# Mutating a minibinder against a Lysinibacillus TetR family protein

The target was a TetR family regulatory protein from Lysinibacillus, possibly a single domain of it. Its site was mostly helical, with hydrophobic side chains lying among charged and polar ones. The binder, 63 residues long, faced it with two helices. All structures and effects on binding came from computer modelling, not measurement.

Target sequence: MARLYLHYSDKYDVMEDLQQELLKELERYVKHVQPLDAFQTLKMGQLYQPFIKVITCIKEHAPAFRMLLGEQGSPSFTQKVKMIFGSHILDRLSLIRKEAQDPEFQQYLQAFIASAILGVIQEWLDKGNENLTVEEMVALHFRLIRFLGNVVGTI

Starting binder: SLTTSEKIETLEELYREIERYERENPDASEEEKADNADAKALIRALLNFLRIRRRRERAAAQQ

A model of the two together, with the target as the first chain:
Amino acid sequence: MARLYLHYSDKYDVMEDLQQELLKELERYVKHVQPLDAFQTLKMGQLYQPFIKVITCIKEHAPAFRMLLGEQGSPSFTQKVKMIFGSHILDRLSLIRKEAQDPEFQQYLQAFIASAILGVIQEWLDKGNENLTVEEMVALHFRLIRFLGNVVGTI
Amino acid sequence: SLTTSEKIETLEELYREIERYERENPDASEEEKADNADAKALIRALLNFLRIRRRRERAAAQQ
């Protein structure tokens, strides 16, 4: 490996650059997700189209995301995906909810939500993403959110 | 910087070089063999990403 790497290091640099390009592609769609709009769309029983576009991006590049987010992938790549979701999806929650204005709570909330989103995506990729459409995956994701909200509401 | 087609060629070349190395080094450790298999799987996944990009670039150029 070290001898092969030294001989082809410029080609491995291209591979690392492509991973960053893939993250930029994902971020292009994630930046348009607004949590308040998503919650209102969910209350209306409709699919939130900006999230449809996020999942479409992941499905279109599923071989790369499956490999990079899987057991053989880089922890750095997984962390960067979590940061993309955390920074863009949860930025607006502090404007709406007082508990989200606490900086320490906000940090853990960002980690909690980003990990939950990624966990559902990783499960989908692991189980063969071709058996669920993008629309079915998004609906399942929001059904999980609604389920948890209903359980908490009975306590 | 490299065009999409040049990046594809670069990754295809790297894939072939890994396969050549594997043929020339059959006594590699199981760890090294797994690392090479993982590298090849990642190259295939990134080629899929690049080929989609190239298809879109060609479609846009025809518009």
């Amino acid at each position: 490996m070290a001898r092969l790497y030294l001989h082809y290091s410029d080609k491995y640099d291209v591979m690392e650059d492509l991973q960053q390009e893939l993250l930029k592609e994902l971020e292009r769609y994630v930046k348009h997700v607004q949590p308040l709009d998503a919650f209102q769309t969910l209350k209306m029983g409709q699919l939130y189209q900006p999230f449809i576009k996020v999942i479409t991006c992941i499905k279109e590049h599923a071989p790369a995301f499956r490999m990079l987010l899987g057991e053989q992938g880089s922890p750095s790549f997984t962390q960067k995906v979590k940061m993309i979701f955390g920074s863009h999806i949860l930025d607006r929650l502090s404007l709406i909810r007082k508990e989200a204005q606490d900086p320490e709570f906000q940090q853990y909330l960002q980690a909690f939500i980003a990990s939950a989103i990624l966990g559902v995506i990783q499960e989908w990729l692991d189980k063969g993403n071709e058996n669920l459409t993008v629309e079915e995956m998004v609906a399942l994701h929001f059904r999980l959110i609604r389920f948890l909200g209903n359980v908490v509401g009975t306590i | 910087s490299l065009t999409t087609s040049e990046k594809i060629e670069t990754l295809e070349e790297l894939y072939r070089e890994i396969e050549r190395y594997e043929r020339e080094n059959p006594d590699a450790s199981e760890e090294e063999k797994a690392d090479n298999a993982d590298a090849k799987a990642l190259i295939r996944a990134l080629l899929n990403f690049l080929r989609i990009r190239r298809r879109r670039e060609r479609a846009a150029a025809q518009q």

Each round mutated the incumbent, the best design so far, and was compared with it.

## Round 1: Leu2→Tyr

For binding to the target, Leu2→Tyr was predicted to be detrimental. Leu2, in the binder's N-terminal loop, had grazed the target's Val14, whereas tyrosine found no lasting contact. Binder Glu17 gained a salt bridge to target Lys11, but the starting design remained the incumbent.

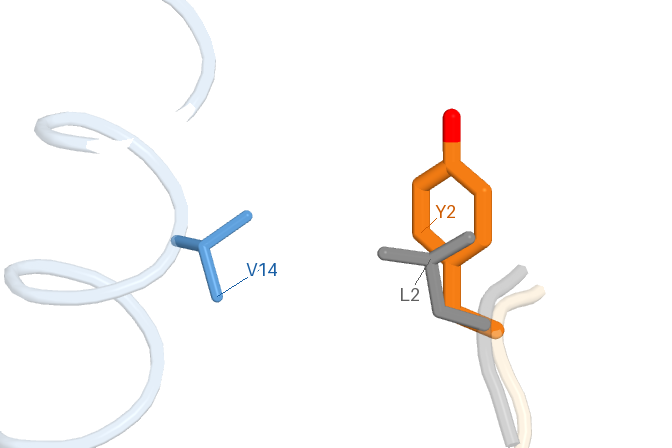
Leu2→Tyr beside target Val14, with the old side chain gray, the new one orange and target residues blue. Each close-up shows one of several predicted models, with close polar atoms joined by dashes; a bond that most other predictions lack is treated as absent in the text.

## Round 2: Ala41→Asp

With Ala41→Asp, predicted affinity was neither raised nor lowered. Alanine and aspartate both rested against the target's Met67 from the binder's second helix. The position apparently tolerated a small charged group without profiting from it, and alanine stayed.

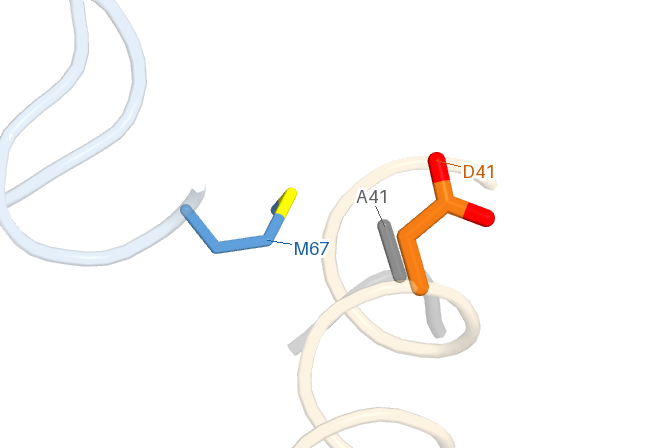
Ala41→Asp with target Met67.

## Round 3: Ala41→Thr and Ile52→Val

Ala41→Thr and Ile52→Val were evaluated together, and the prediction was strongly unfavorable. Thr41 still met target Met67. Further along the second helix, Ile52 had lain against target Glu60 and His61, but the shorter valine reached only His61. Lost reach may have mattered, as may threonine's poor fit to helices; the pairing could not separate them.

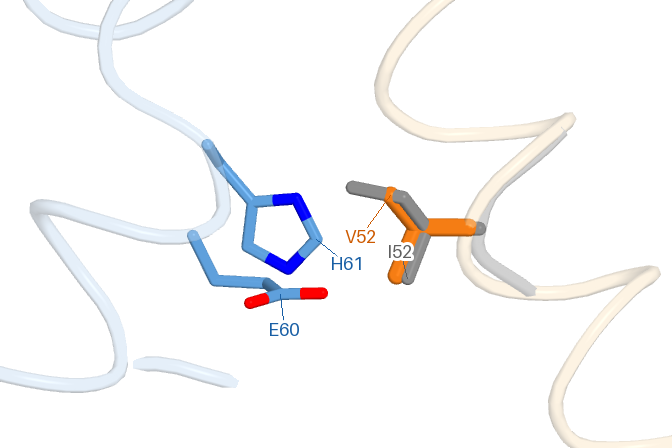
Ile52→Val with target Glu60 and His61.

## Round 4: Glu13→Leu

As far as target binding went, Glu13→Leu was computed to be detrimental. Both side chains leaned on the target's Lys11 from the first helix. Leucine gave up a negative charge near that lysine, but the unchanged contact did not establish this as the cause.

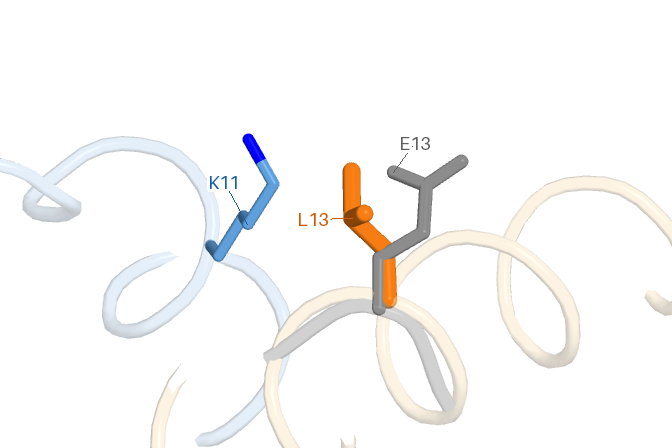
Glu13→Leu with target Lys11.

## Round 5: Leu2→Tyr and Asp38→Glu

Combining Leu2→Tyr with Asp38→Glu lowered the predicted affinity. Tyr2 again lost touch with target Val14. Glu38, in the second helix, kept aspartate's contact with target Gln72, while binder Leu14 slipped off target Tyr12. Since the tyrosine had already fared worse alone, the glutamate could not be singled out.

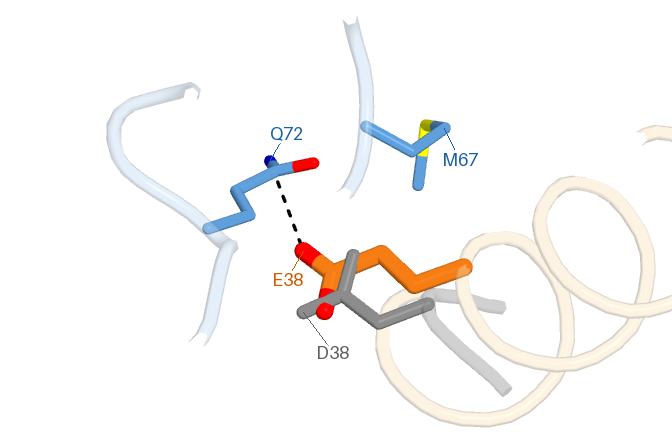
Asp38→Glu with target Met67 and Gln72.

## Round 6: Glu13→Val

The computed verdict on Glu13→Val was neutral, and glutamate stayed. Valine lay against the target's Lys11, as glutamate and leucine had. It also removed the charge, so charge loss alone could not explain round 4. The contacts did not reveal why the two hydrophobic replacements differed.

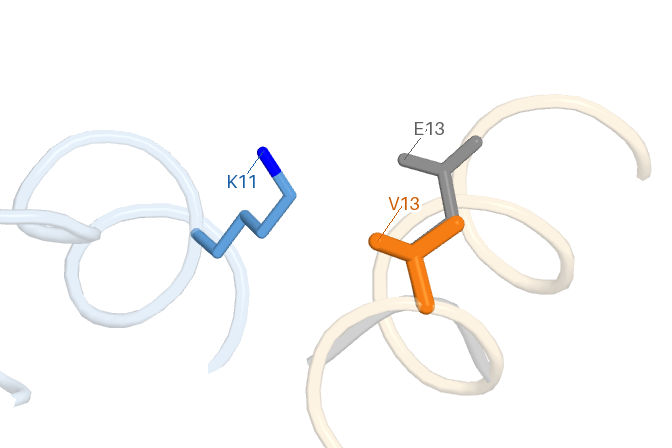
Glu13→Val with target Lys11.

## Round 7: Phe49→Met

Phe49→Met was modelled as detrimental to binding. From the second helix, the phenyl ring had covered the target's Glu21, Leu22 and His61; methionine exchanged Glu21 for Leu18. Elsewhere, binder Leu11, Leu14 and Ile52 lost target Leu18, Tyr12 and Glu60, respectively. A broad, rigid ring may have seated the binder better than a flexible chain.

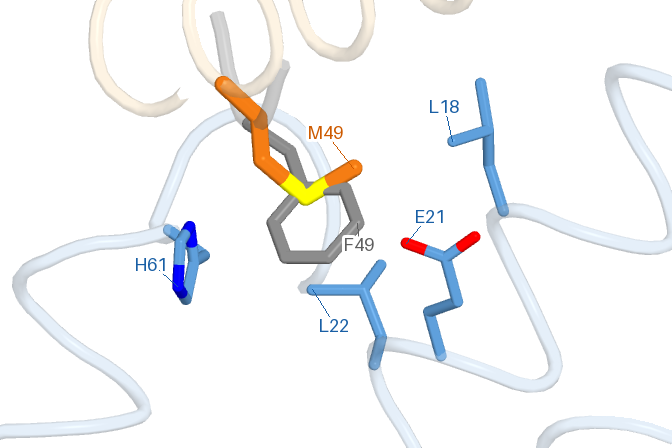
Phe49→Met with target Leu18, Glu21, Leu22 and His61.

## Round 8: Leu14→Met

Relative to the incumbent, Leu14→Met reduced the expected affinity. Leu14, in the first helix, had nestled against the target's Tyr8, Lys11 and Tyr12. Methionine kept Lys11 and reached Met15 but left both tyrosines, suggesting that branched leucine better fitted this aromatic corner.

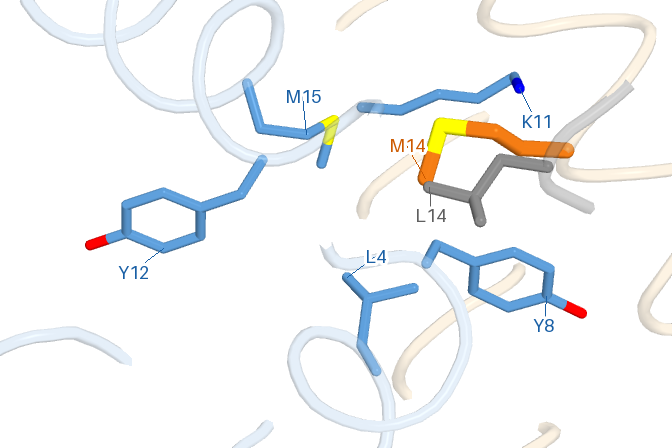
Leu14→Met with target Leu4, Tyr8, Lys11, Tyr12 and Met15.

## Round 9: Asp38→Val

Asp38→Val drew a neutral prediction and was not kept. Valine retained target Gln72 and added Met67, and the salt bridge from binder Glu17 to target Lys11 reappeared. The acid at position 38 seemed dispensable, but reaching Met67 brought no evident gain.

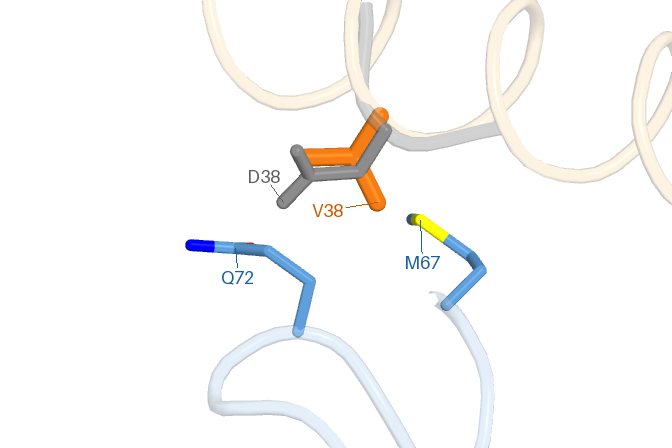
Asp38→Val with target Met67 and Gln72.

## Round 10: Ile43→Phe

For target binding, Ile43→Phe was predicted to be severely detrimental. Ile43, in the second helix, had sat against the target's Met15. With phenylalanine, the binder could not be placed reliably, so new contacts could not be read. The ring may have been too bulky for the space.

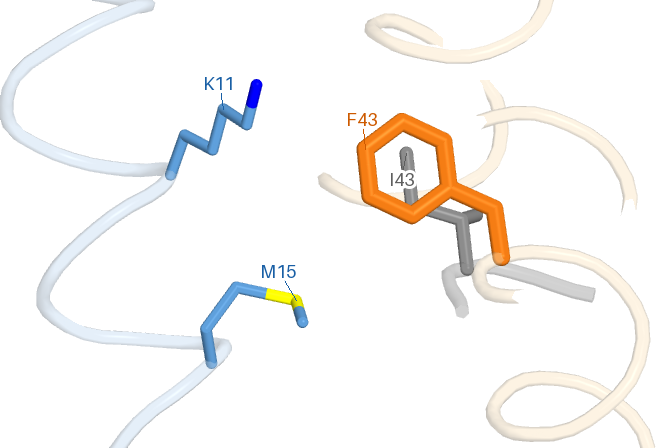
Ile43→Phe with target Lys11 and Met15.

## Round 11: Ile18→Val and Phe49→Asp

With Ile18→Val and Phe49→Asp together, computed affinity fell. In the first helix, Ile18 had pressed on target Leu4, whereas valine only brushed Leu4 and Tyr8. Asp49 hydrogen-bonded to target His61 but abandoned Glu21 and Leu22, and binder Leu11, Leu14 and Ile52 shed the same contacts as in round 7. Losing the ring plausibly hurt again, though valine's share was unknown.

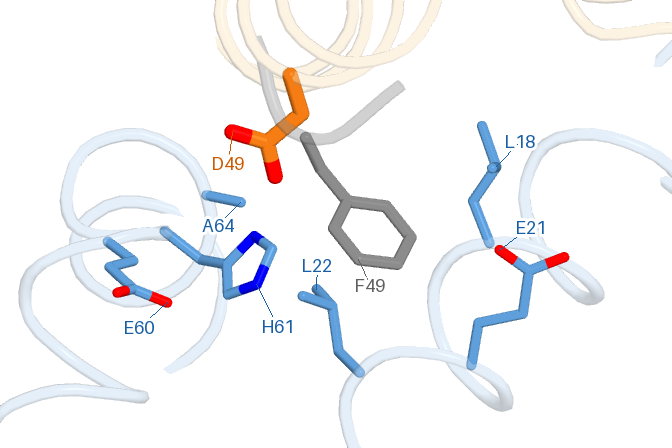
Phe49→Asp with target Leu18, Glu21, Leu22, Glu60, His61 and Ala64.

## Round 12: Ala39→Arg

On evaluation, Ala39→Arg was predicted to be favorable, and this design became the incumbent. Alanine, in the second helix, had skimmed the target's Tyr12 and Met15; arginine skimmed only Tyr12. The Glu17 bridge to target Lys11 formed, but it had also accompanied worse designs. Arginine can lie against aromatic rings, yet so faint a contact left the gain largely unexplained.

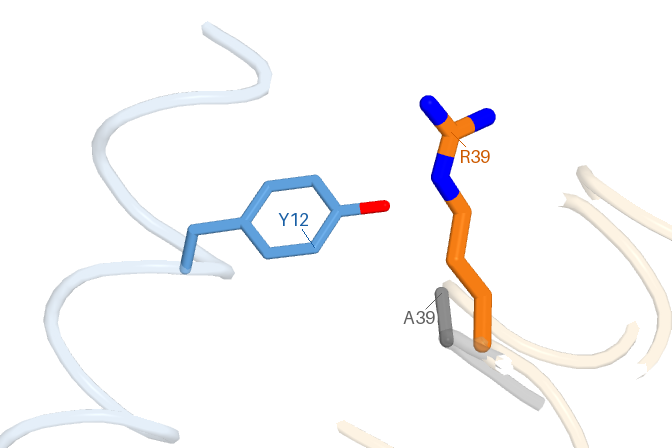
Ala39→Arg with target Tyr12.

## Round 13: Ser5→Asp and Asp38→His

The pair Ser5→Asp and Asp38→His was computed to benefit binding, and both joined Arg39 in the incumbent. Position 5, in the first helix, had no stable target contact before or after. His38 added target Met67 to the existing Gln72 contact. Valine had done likewise without benefit, so histidine's polar ring might have mattered, but neither mutation was tested alone.

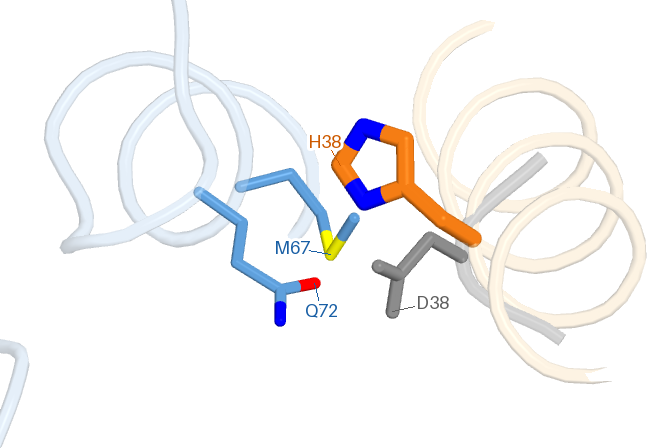
Asp38→His with target Met67 and Gln72.

## Round 14: Ala45→Gly

Ala45→Gly raised the predicted affinity and was carried forward. Alanine's methyl group had sat against the target's Pro63 and Ala64, which glycine scarcely touched. Binder Asn48 gained contact with Pro63, while Phe49 lost one it had by then made with target Leu18. Glycine usually destabilizes helices, but here removing the methyl may have let the second helix settle closer.

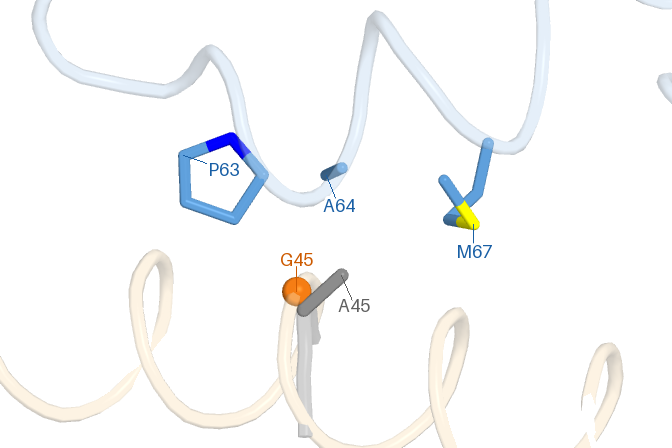
Ala45→Gly with target Pro63, Ala64 and Met67.

## Round 15: Ala41→Phe

The model's call on Ala41→Phe was unfavorable. Like alanine, the ring touched only the target's Met67, so its bulk bought no new partner. Given the neutral aspartate in round 2, the position may have preferred compact side chains, though the contacts showed no clear cause.

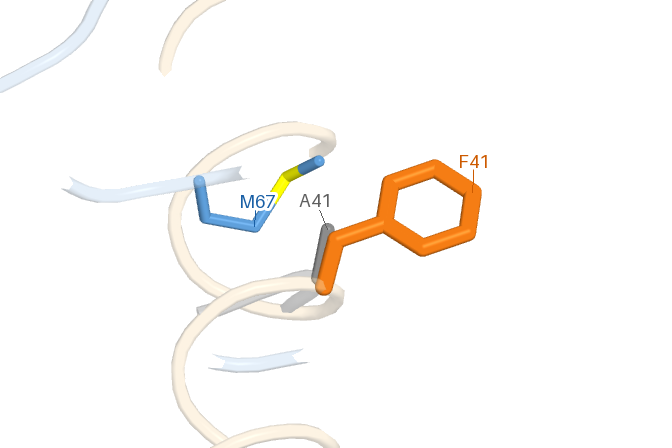
Ala41→Phe with target Met67.

## Round 16: Leu42→Phe

In terms of binding, Leu42→Phe was expected to be detrimental. Leu42, in the second helix, had fitted among the target's Met15, Met67 and Leu68; phenylalanine traded Met67 for Gln19. Binder Phe49 regained target Leu18, but Thr10, Leu11 and Leu14 lost target Val14, Leu18 and Tyr12, respectively. The larger ring may have wedged the first helix away.

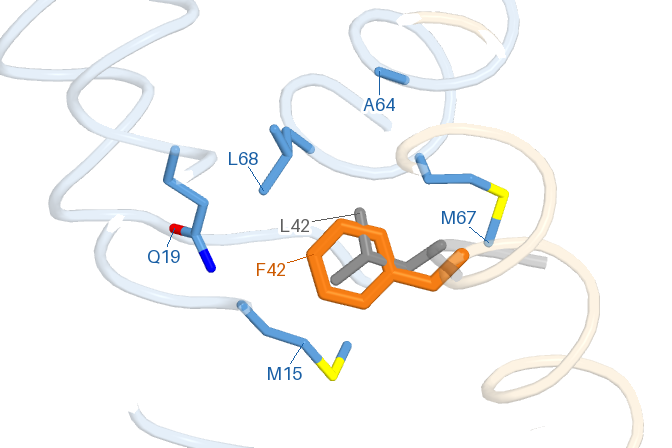
Leu42→Phe with target Met15, Gln19, Ala64, Met67 and Leu68.

## Round 17: Glu17→Lys and Arg53→Ala

Together, Glu17→Lys and Arg53→Ala sharply lowered the predicted affinity. In the first helix, Lys17 replaced the salt bridge to target Lys11 with a nearby like charge. In the second, Ala53 lost arginine's bridge to target Glu21. Binder Leu14 also left target Tyr12 and Met15. Disrupted charge pairing was the likely cause, but the blame could not be divided.

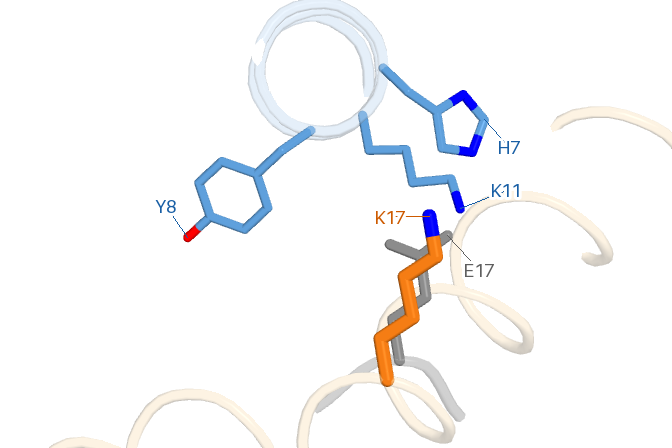
Glu17→Lys with target His7, Tyr8 and Lys11.

## The final design

The best design came from round 14 and carried Ser5→Asp, Asp38→His, Ala39→Arg and Ala45→Gly. It was predicted to bind far better than the start, with a confidently modelled interface.

Final binder: SLTTDEKIETLEELYREIERYERENPDASEEEKADNAHRKALIRGLLNFLRIRRRRERAAAQQ

In this model, Arg39 lay against target Tyr12, while His38 and Asn48 hydrogen-bonded to the backbone of target Gln72 and Glu60, respectively.

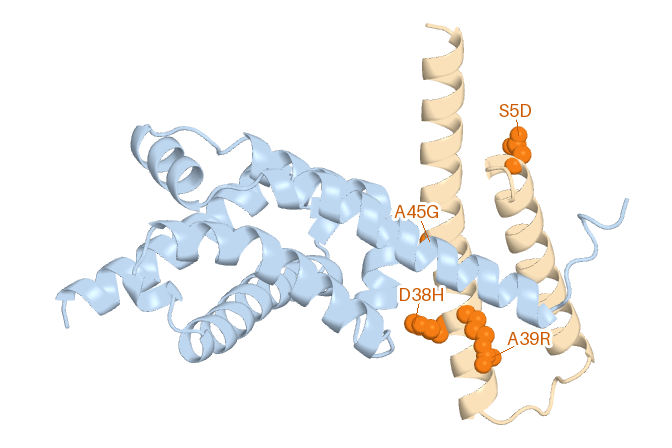
The final complex, with the target pale blue, the binder pale orange and side chains that differ from the start as orange spheres.

## What the target wanted from a binder

The predictions favored an aliphatic core, with binder Leu11, Leu42, Ile43, Leu46 and Leu50 covering the target's Met15, Leu18, Met67 and Leu68. They preferred leucine at 14, against the target's tyrosines, and phenylalanine at 49, against Leu22 and His61.

Around that core, the favored design matched charges: binder Glu13 and Glu17 with target Lys11, Lys7 and Arg53 with target Glu21, and Arg56 with target Glu25 and Glu60. None of these pairings was shown individually to be essential. The predictions also favored arginine at 39, glycine at 45 opposite target Pro63 and Ala64, and histidine at 38, though only in company with Asp5.

They argued against phenylalanine at 41, 42 and especially 43, methionine at 14 or 49, tyrosine at 2 and leucine at 13. On the evidence of paired mutations only, they also discouraged shortening Ile18 or Ile52, placing threonine at 41 or aspartate at 49, and breaking the salt bridges at 17 and 53.